A binder for this site on a Vibrio antirestriction protein has to satisfy two kinds of chemistry at once. The surface is mostly helical, with leucines and aromatic rings lying among amides and charges of both signs. Covering the hydrophobic groups is useful only if the polar groups buried alongside them find partners to replace the water they lose.

The target sequence is: MIVPSKDRLDFLPSMCGTKKSNFNLFEANLYRLAENKITGYSGSYWEFCKHETSIGTAYWLYPNLGDVELTQADNWFHEVVKDETAGIALSLMMLNLFIWYWHDKQDSELQRHYQNRYDALREYALTRSDADTIFRFLD

The starting binder is a nanobody of 116 residues: EVQLVESGGGLVQAGGSLRLFCAASGFTFDDYFMAWLRQAPGKRREWVALISPSGRTLYADSVKDRFTISRDNAKNTVSLQMNSLKPEDTAIYFCARAELLYFDLWGQGTQVTVSS

Predicted complex (target, then binder):
Amino acid sequence: MIVPSKDRLDFLPSMCGTKKSNFNLFEANLYRLAENKITGYSGSYWEFCKHETSIGTAYWLYPNLGDVELTQADNWFHEVVKDETAGIALSLMMLNLFIWYWHDKQDSELQRHYQNRYDALREYALTRSDADTIFRFLD
Amino acid sequence: EVQLVESGGGLVQAGGSLRLFCAASGFTFDDYFMAWLRQAPGKRREWVALISPSGRTLYADSVKDRFTISRDNAKNTVSLQMNSLKPEDTAIYFCARAELLYFDLWGQGTQVTVSS
């Protein structure tokens, strides 16, 4: 479910923790990851999305670009996919990187927060029709 | 004074190897992710390799399995071993201090030129 404009201010604090520097850092890193993984990416409007699961709210972002060419050399992934498919894949990758970021900073509270966000989004992603594509990218 | 100073750049033939070094000073080196970025003529600066305080690494797809980032926390240095070099690796290479893929400090850069 796409988050309405009026609720966008609450999205990043819910996904990334309430401290402004934390969610600004998440966004900056997500856009850098998009530049690396999406062919020809030069910026876009990003949709904010959420879905309730049995283990918490899944949060993700996707670039509003339509079909995109998504690449991951580690597992020979190179496919044209829908923008939301790419968004979920990149959101999961970024959440996982932030688990390790806060582990290295020795902040167990934030590490646990990002683990919870990762687990909820992974649970949701497994229910999707494009799950196979998402998890082949992340493999 | 907070500084990053790169060295080790030069001219190398395609298929060759080169090792870059970065000396850091003026901050608590062990607390930061460190990175290498590069900028080819007429292109945007792009990240190449990242290393966490604990030694976990991340590579851009274009250099995966050819480049190896490492750090020596006792000497406050980070290095980049570049193998199987290609002409498209020609760029100015920058050492950077980072928070994951977000970079808040860069050195002056060192030129790497790969001839065919």

All structures and outcomes here are computed predictions, and none has been tested experimentally. Numbering runs sequentially along each chain, not by an antibody scheme. Each round mutates the reference, meaning the best design so far, which is at first the starting nanobody.

The first round makes L101H in CDR3. The binder's L101 lies against target R32 and L33, with a backbone hydrogen bond to target N29. Of the two designs, the reference is by far the better predicted binder. The variant has no reliable docked position, so its contacts cannot be read. A polar imidazole is probably a poor substitute for leucine against these aliphatic surfaces.

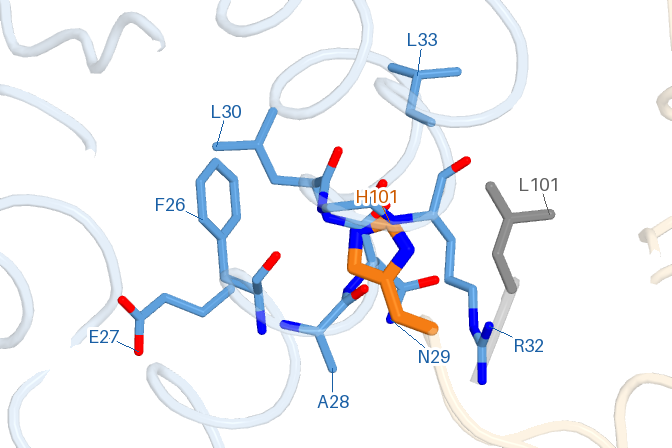
L101H overlaid on the earlier pose near target N29, R32 and L33, with the old side chain gray, the new one orange and target residues blue. Dashes in these pictures mark polar contacts in a single prediction; the description keeps to bonds found in a majority of the models.

Next comes P53M in CDR2, where the proline rests against target D104. Under this mutation the predicted interaction is essentially unaffected, and the reference stays. Methionine keeps the contact and also reaches target K105, but the extra reach brings no evident benefit.

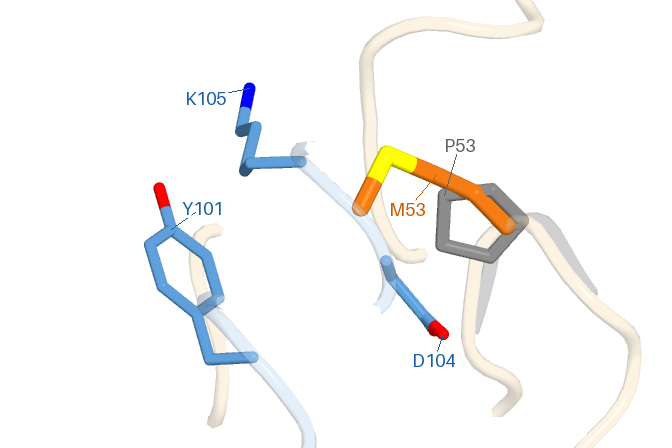
P53M with target Y101, D104 and K105.

D31E lengthens an acidic side chain in CDR1, at a residue that makes a backbone hydrogen bond with target K105. Grafting it onto the reference leaves the predicted grip about the same, and it is not kept. Glutamate makes the same bond, as might be expected of a contact that involves the backbone.

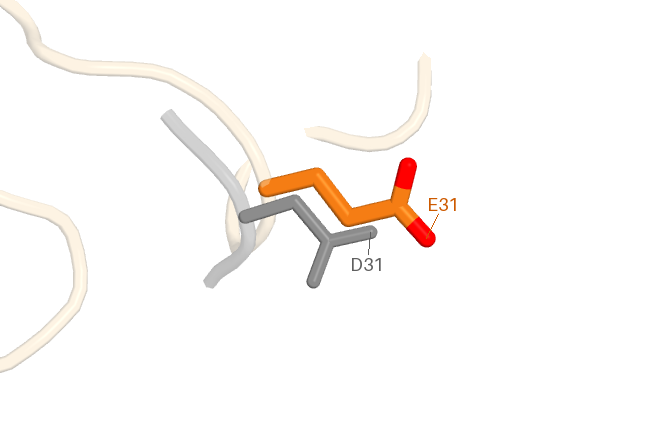
D31E, with no target residue close enough to be drawn.

E99Q removes a charge from CDR3. The binder's E99 touches target L25 and Y101, hydrogen bonds to that tyrosine, and has a backbone hydrogen bond with target N29. Neither design is clearly the better predicted binder, so the reference stands. Glutamine keeps the L25 and N29 contacts but loses the tyrosine, while binder F33 and L100 pick up target W100. Either these changes offset each other or the lost bond matters little.

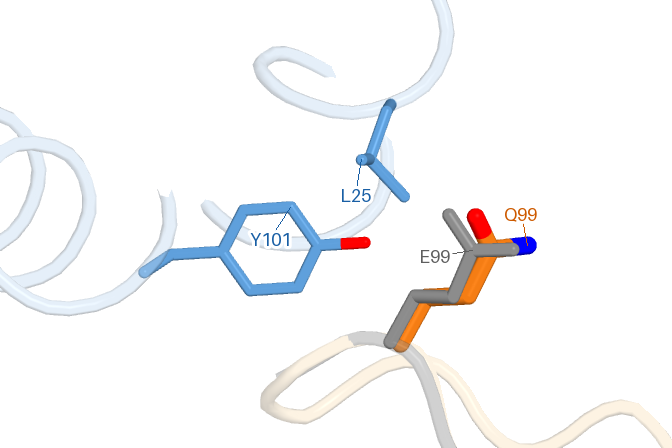
E99Q with target L25 and Y101.

E99K reverses the charge of the same glutamate, the one lying against target L25 and Y101. Interaction with the target is predicted to be about as favourable as before, and E99 remains. Lysine touches both residues and keeps the backbone bond to target N29, though not the hydrogen bond to the tyrosine. With acid, amide and base all comparable, charge seems unimportant here at this stage.

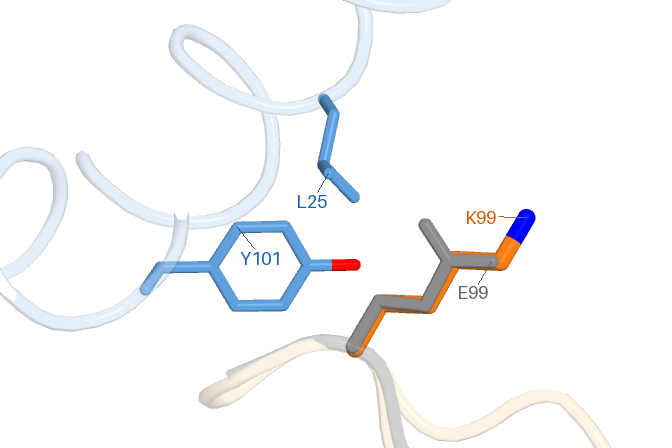
E99K with target L25 and Y101.

F103E replaces a CDR3 phenylalanine that has no consistent contact with the target. The mutation improves the predicted grip, and the variant becomes the reference. E103 forms a salt bridge with target R32. Binder Y102 also settles against that arginine while leaving target L25, and binder E99 no longer rests against target Y101. The likely source of the gain is that a position contributing nothing directly now supplies a counter-charge to the arginine.

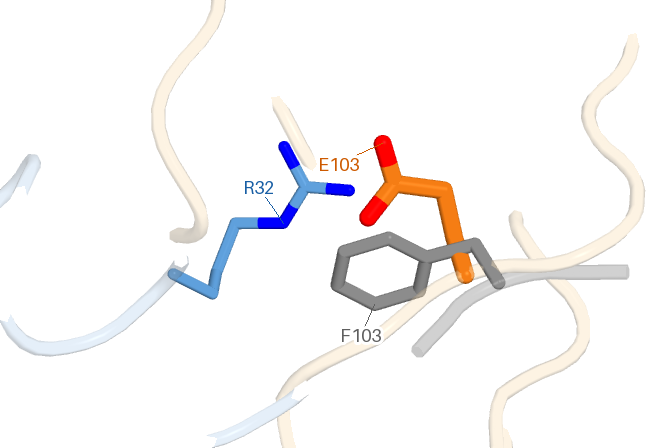
F103E with target R32.

F33K puts a lysine in CDR1, where the phenylalanine lies against target Y101. Between this variant and the reference, the prediction strongly favours the reference. No dependable pose emerges for the variant. Lysine presumably gives up the ring-to-ring contact and brings a charge that is costly to bury, even with target D104 nearby.

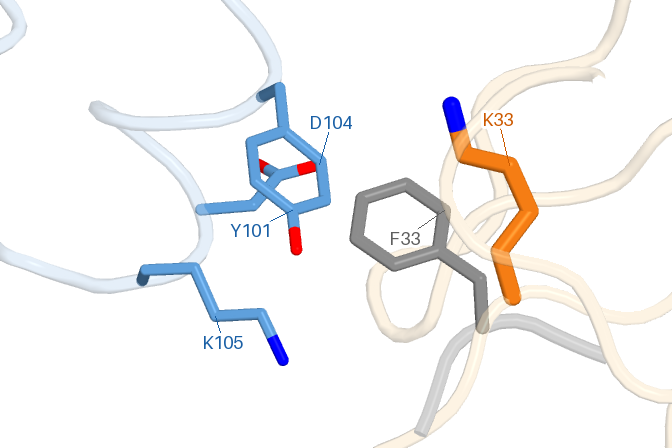
F33K with target Y101, D104 and K105.

R56W changes a CDR2 arginine that, in the current reference, touches target W100 and forms a salt bridge with target D104. With tryptophan here, the modelled interaction is more favourable, and the mutation is carried forward. W56 keeps the W100 contact and hydrogen bonds to D104, while binder E99 gains a salt bridge with target K105. The broad indole probably suits the neighbouring target tryptophan better, and its NH can still offer the aspartate a donor.

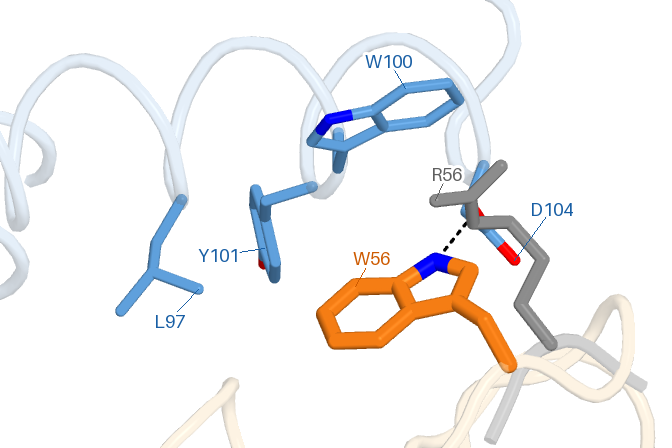
R56W with target L97, W100, Y101 and D104.

The next round combines P53L and L100Q. The binder's P53 rests against target D104, and its L100 against target N29, L97 and F98. Adding the pair to the reference tightens the predicted grip, and both mutations are kept.

L53 still touches target D104 and adds a backbone hydrogen bond to it, plausibly because leucine has the backbone NH that proline lacks. Q100 hydrogen bonds to the backbone of target K20 and N22, and makes backbone hydrogen bonds with target N29 and Y101. It is surrounded by target S21, N22, L25, F98, Y101 and W102. An amide may suit this pocket because it can fit among the rings and still satisfy the loop backbone.

The rest of the interface adjusts. Binder L101 now lies against target L97 and F98, and framework W47 meets target R32. Hydrogen bonds are lost from binder R44, W56 and E99 to target Y41, D104 and N29 respectively. The new contacts of Q100 are suggestive, but neither mutation is tested alone, so the gain belongs to the pair.

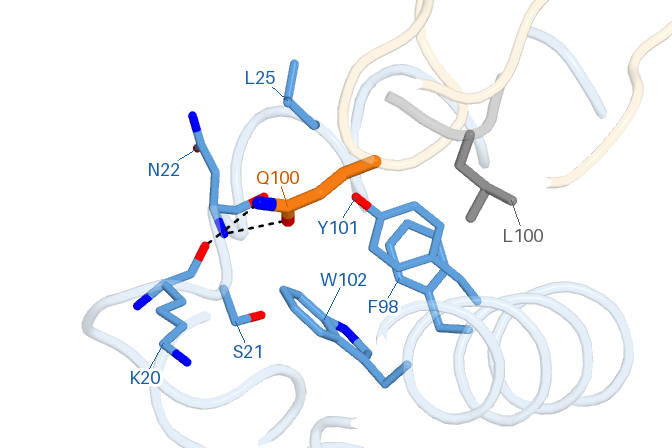
L100Q with target K20, S21, N22, L25, F98, Y101 and W102, the old binder overlaid on the new pose.

L101E introduces an acid where the binder's leucine now sits among target L97, F98 and Y101. The reference is expected to be much the better binder of the two, and it is retained. The variant cannot be placed with confidence. A carboxylate in this hydrophobic patch would probably lose its water without finding a counter-charge, which fits the earlier result with histidine.

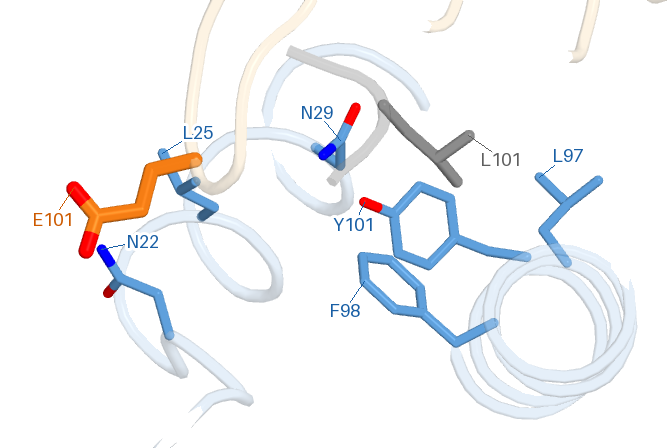
L101E overlaid on the earlier pose, with target N29, L97, F98 and Y101.

Y102D shortens a CDR3 residue whose ring spans target L25, A28, N29 and R32. Under this mutation the predicted interaction is heavily disfavoured, and the tyrosine stays. The variant's placement is uncertain, but aspartate is likely too small and polar to cover that stretch of helix. Being near target R32 is evidently not enough to make an acid useful.

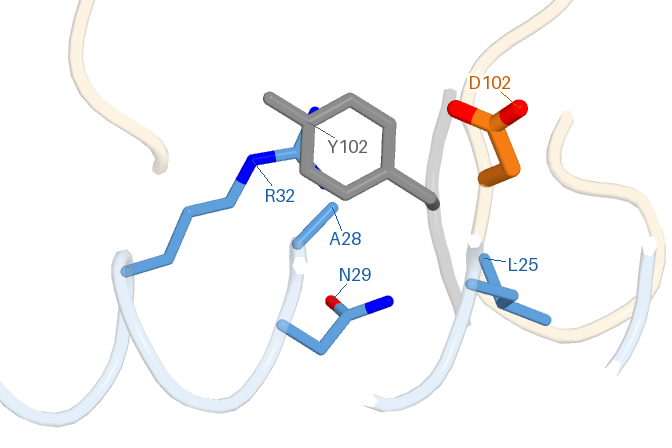
Y102D with target L25, A28, N29 and R32.

S52Y enlarges a CDR2 serine that hydrogen bonds to target D104. Grafting it onto the reference greatly loosens the predicted grip, so it is dropped. There is no trustworthy pose to inspect. Tyrosine also has a hydroxyl, but carries it much farther from the backbone, so it probably misses the aspartate and crowds the interface.

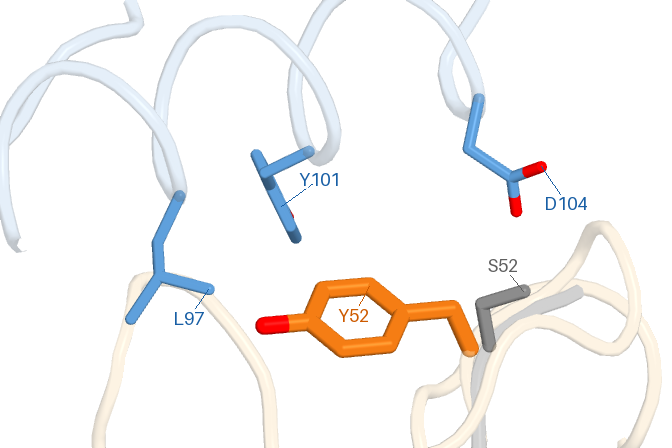
S52Y overlaid on the earlier pose, with target L97, Y101 and D104.

W56N and L101F are tried together. The binder's W56 lies against target W100, and its L101 against target L97, F98 and Y101. The reference is the better predicted binder by a wide margin, and neither mutation is kept. The variant finds no convincing binding mode. Asparagine may cover too little of the target tryptophan, and phenylalanine may be too bulky for the leucine's place, but the round cannot separate these effects.

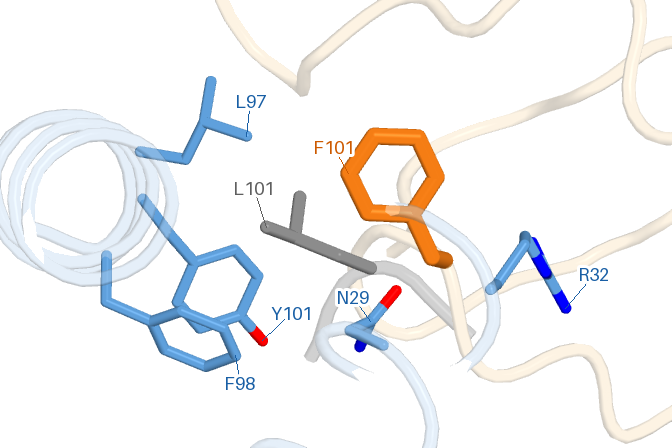
L101F overlaid on the earlier pose, with target N29, R32, L97, F98 and Y101.

Another pair, F33L and Y102H, alters two of the binder's rings. F33 touches target Y101 and D104, while Y102 covers target L25, A28, N29 and R32. Interaction with the target is computed to be much less favourable, and the reference holds. The variant's docking is too uncertain to show contacts. Both replacements are smaller and may leave surface uncovered. That agrees with the single mutations at these positions, although either change could account for the loss.

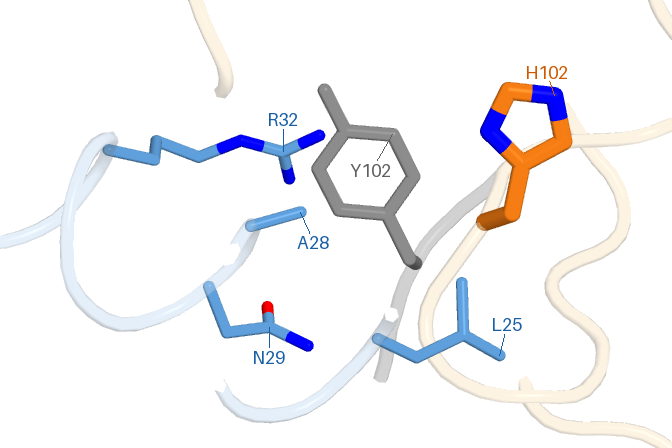
Y102H overlaid on the earlier pose, with target L25, A28, N29 and R32.

Q100Y replaces the binder glutamine that sits among the target's rings and bonds to the backbone of target K20 and N22. The mutation sharply weakens the predicted grip and is set aside. The model gives no reliable complex. Aromatic neighbours might seem to invite another ring, but tyrosine is probably too large for the space and cannot reproduce the amide's hydrogen bonds.

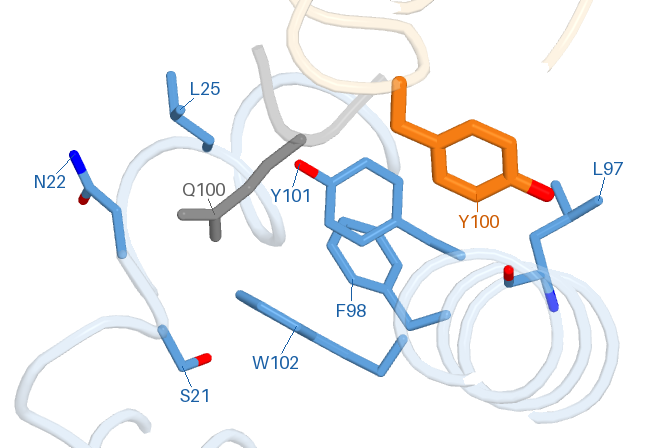
Q100Y overlaid on the earlier pose, with target S21, N22, L25, F98, Y101 and W102.

Q100L and L101F then change adjacent CDR3 residues. The binder's Q100 reaches the target loop from K20 to N22, and its L101 rests on target L97, F98 and Y101. Of the two designs, the reference is predicted to bind far better, and it stays.

L100 returns to its original contacts with target N29, L97, F98 and Y101, leaving the loop unengaged. F101 lies against target R32, L33, M94 and L97, with backbone hydrogen bonds to N29 and R32. Binder W56 and E99 recover some earlier contacts, but binder F33 leaves target D104, W47 leaves target R32, and R44 loses a salt bridge with target E35. CDR3 appears to slip back toward its starting arrangement. Losing the loop hydrogen bonds is a plausible cost, though the phenylalanine may share the blame.

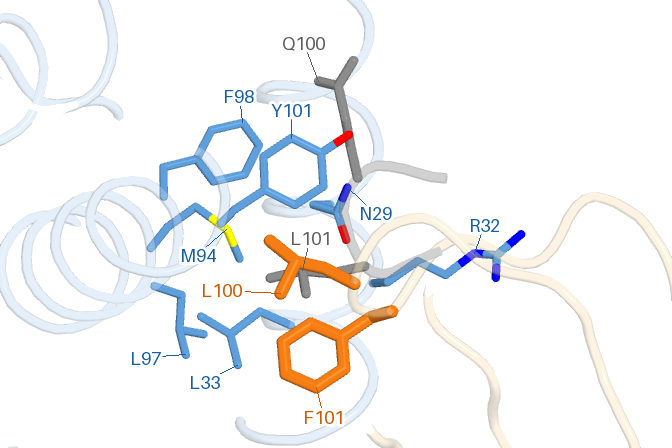
Q100L and L101F with target N29, R32, L33, M94, L97, F98 and Y101, the old binder overlaid on the new pose.

The best design overall carries P53L, R56W, L100Q and F103E. It is predicted to bind far better than the starting nanobody, and its interface is modelled with confidence.

Its sequence is: EVQLVESGGGLVQAGGSLRLFCAASGFTFDDYFMAWLRQAPGKRREWVALISLSGWTLYADSVKDRFTISRDNAKNTVSLQMNSLKPEDTAIYFCARAEQLYEDLWGQGTQVTVSS

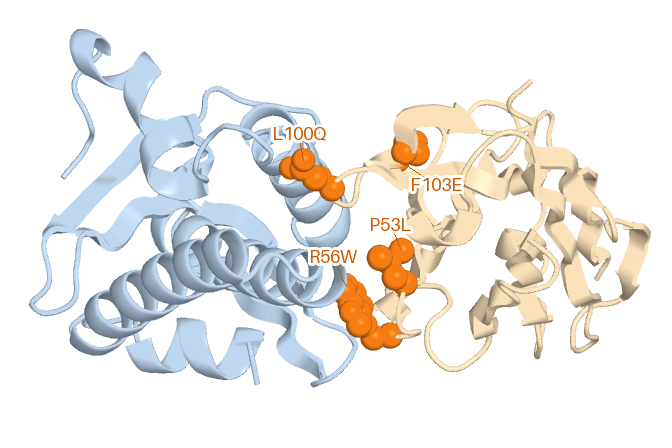
The whole final complex, with the target pale blue, the binder pale orange and the side chains that differ from the start as orange spheres.

For this target, the predictions favour a CDR3 with four distinct side chains in a row. At binder position 100 they favour a glutamine that reaches past the target's rings to the backbone of K20 and N22. Position 101 suits a leucine against target L97, F98 and Y101, position 102 a tyrosine across the helix from target L25 to R32, and position 103 an acid paired with that arginine.

In the other loops, they favour phenylalanine at binder position 33 against target Y101 and tryptophan at 56 against target W100. Target D104 is served by the small hydroxyl of binder S52, together with S54 and L53, the leucine being supported only in combination with Q100. Framework salt bridges join binder R44, D61 and K64 to target E35, K37 and D74, though their importance is untested. Binder positions 31 and 99 tolerate the replacements tried.

The predictions argue against polar or charged residues at binder position 101, lysine at 33, aspartate at 102, and bulky rings at 52 or 100. Phenylalanine at 101 also warrants caution, although it is tested only alongside other mutations.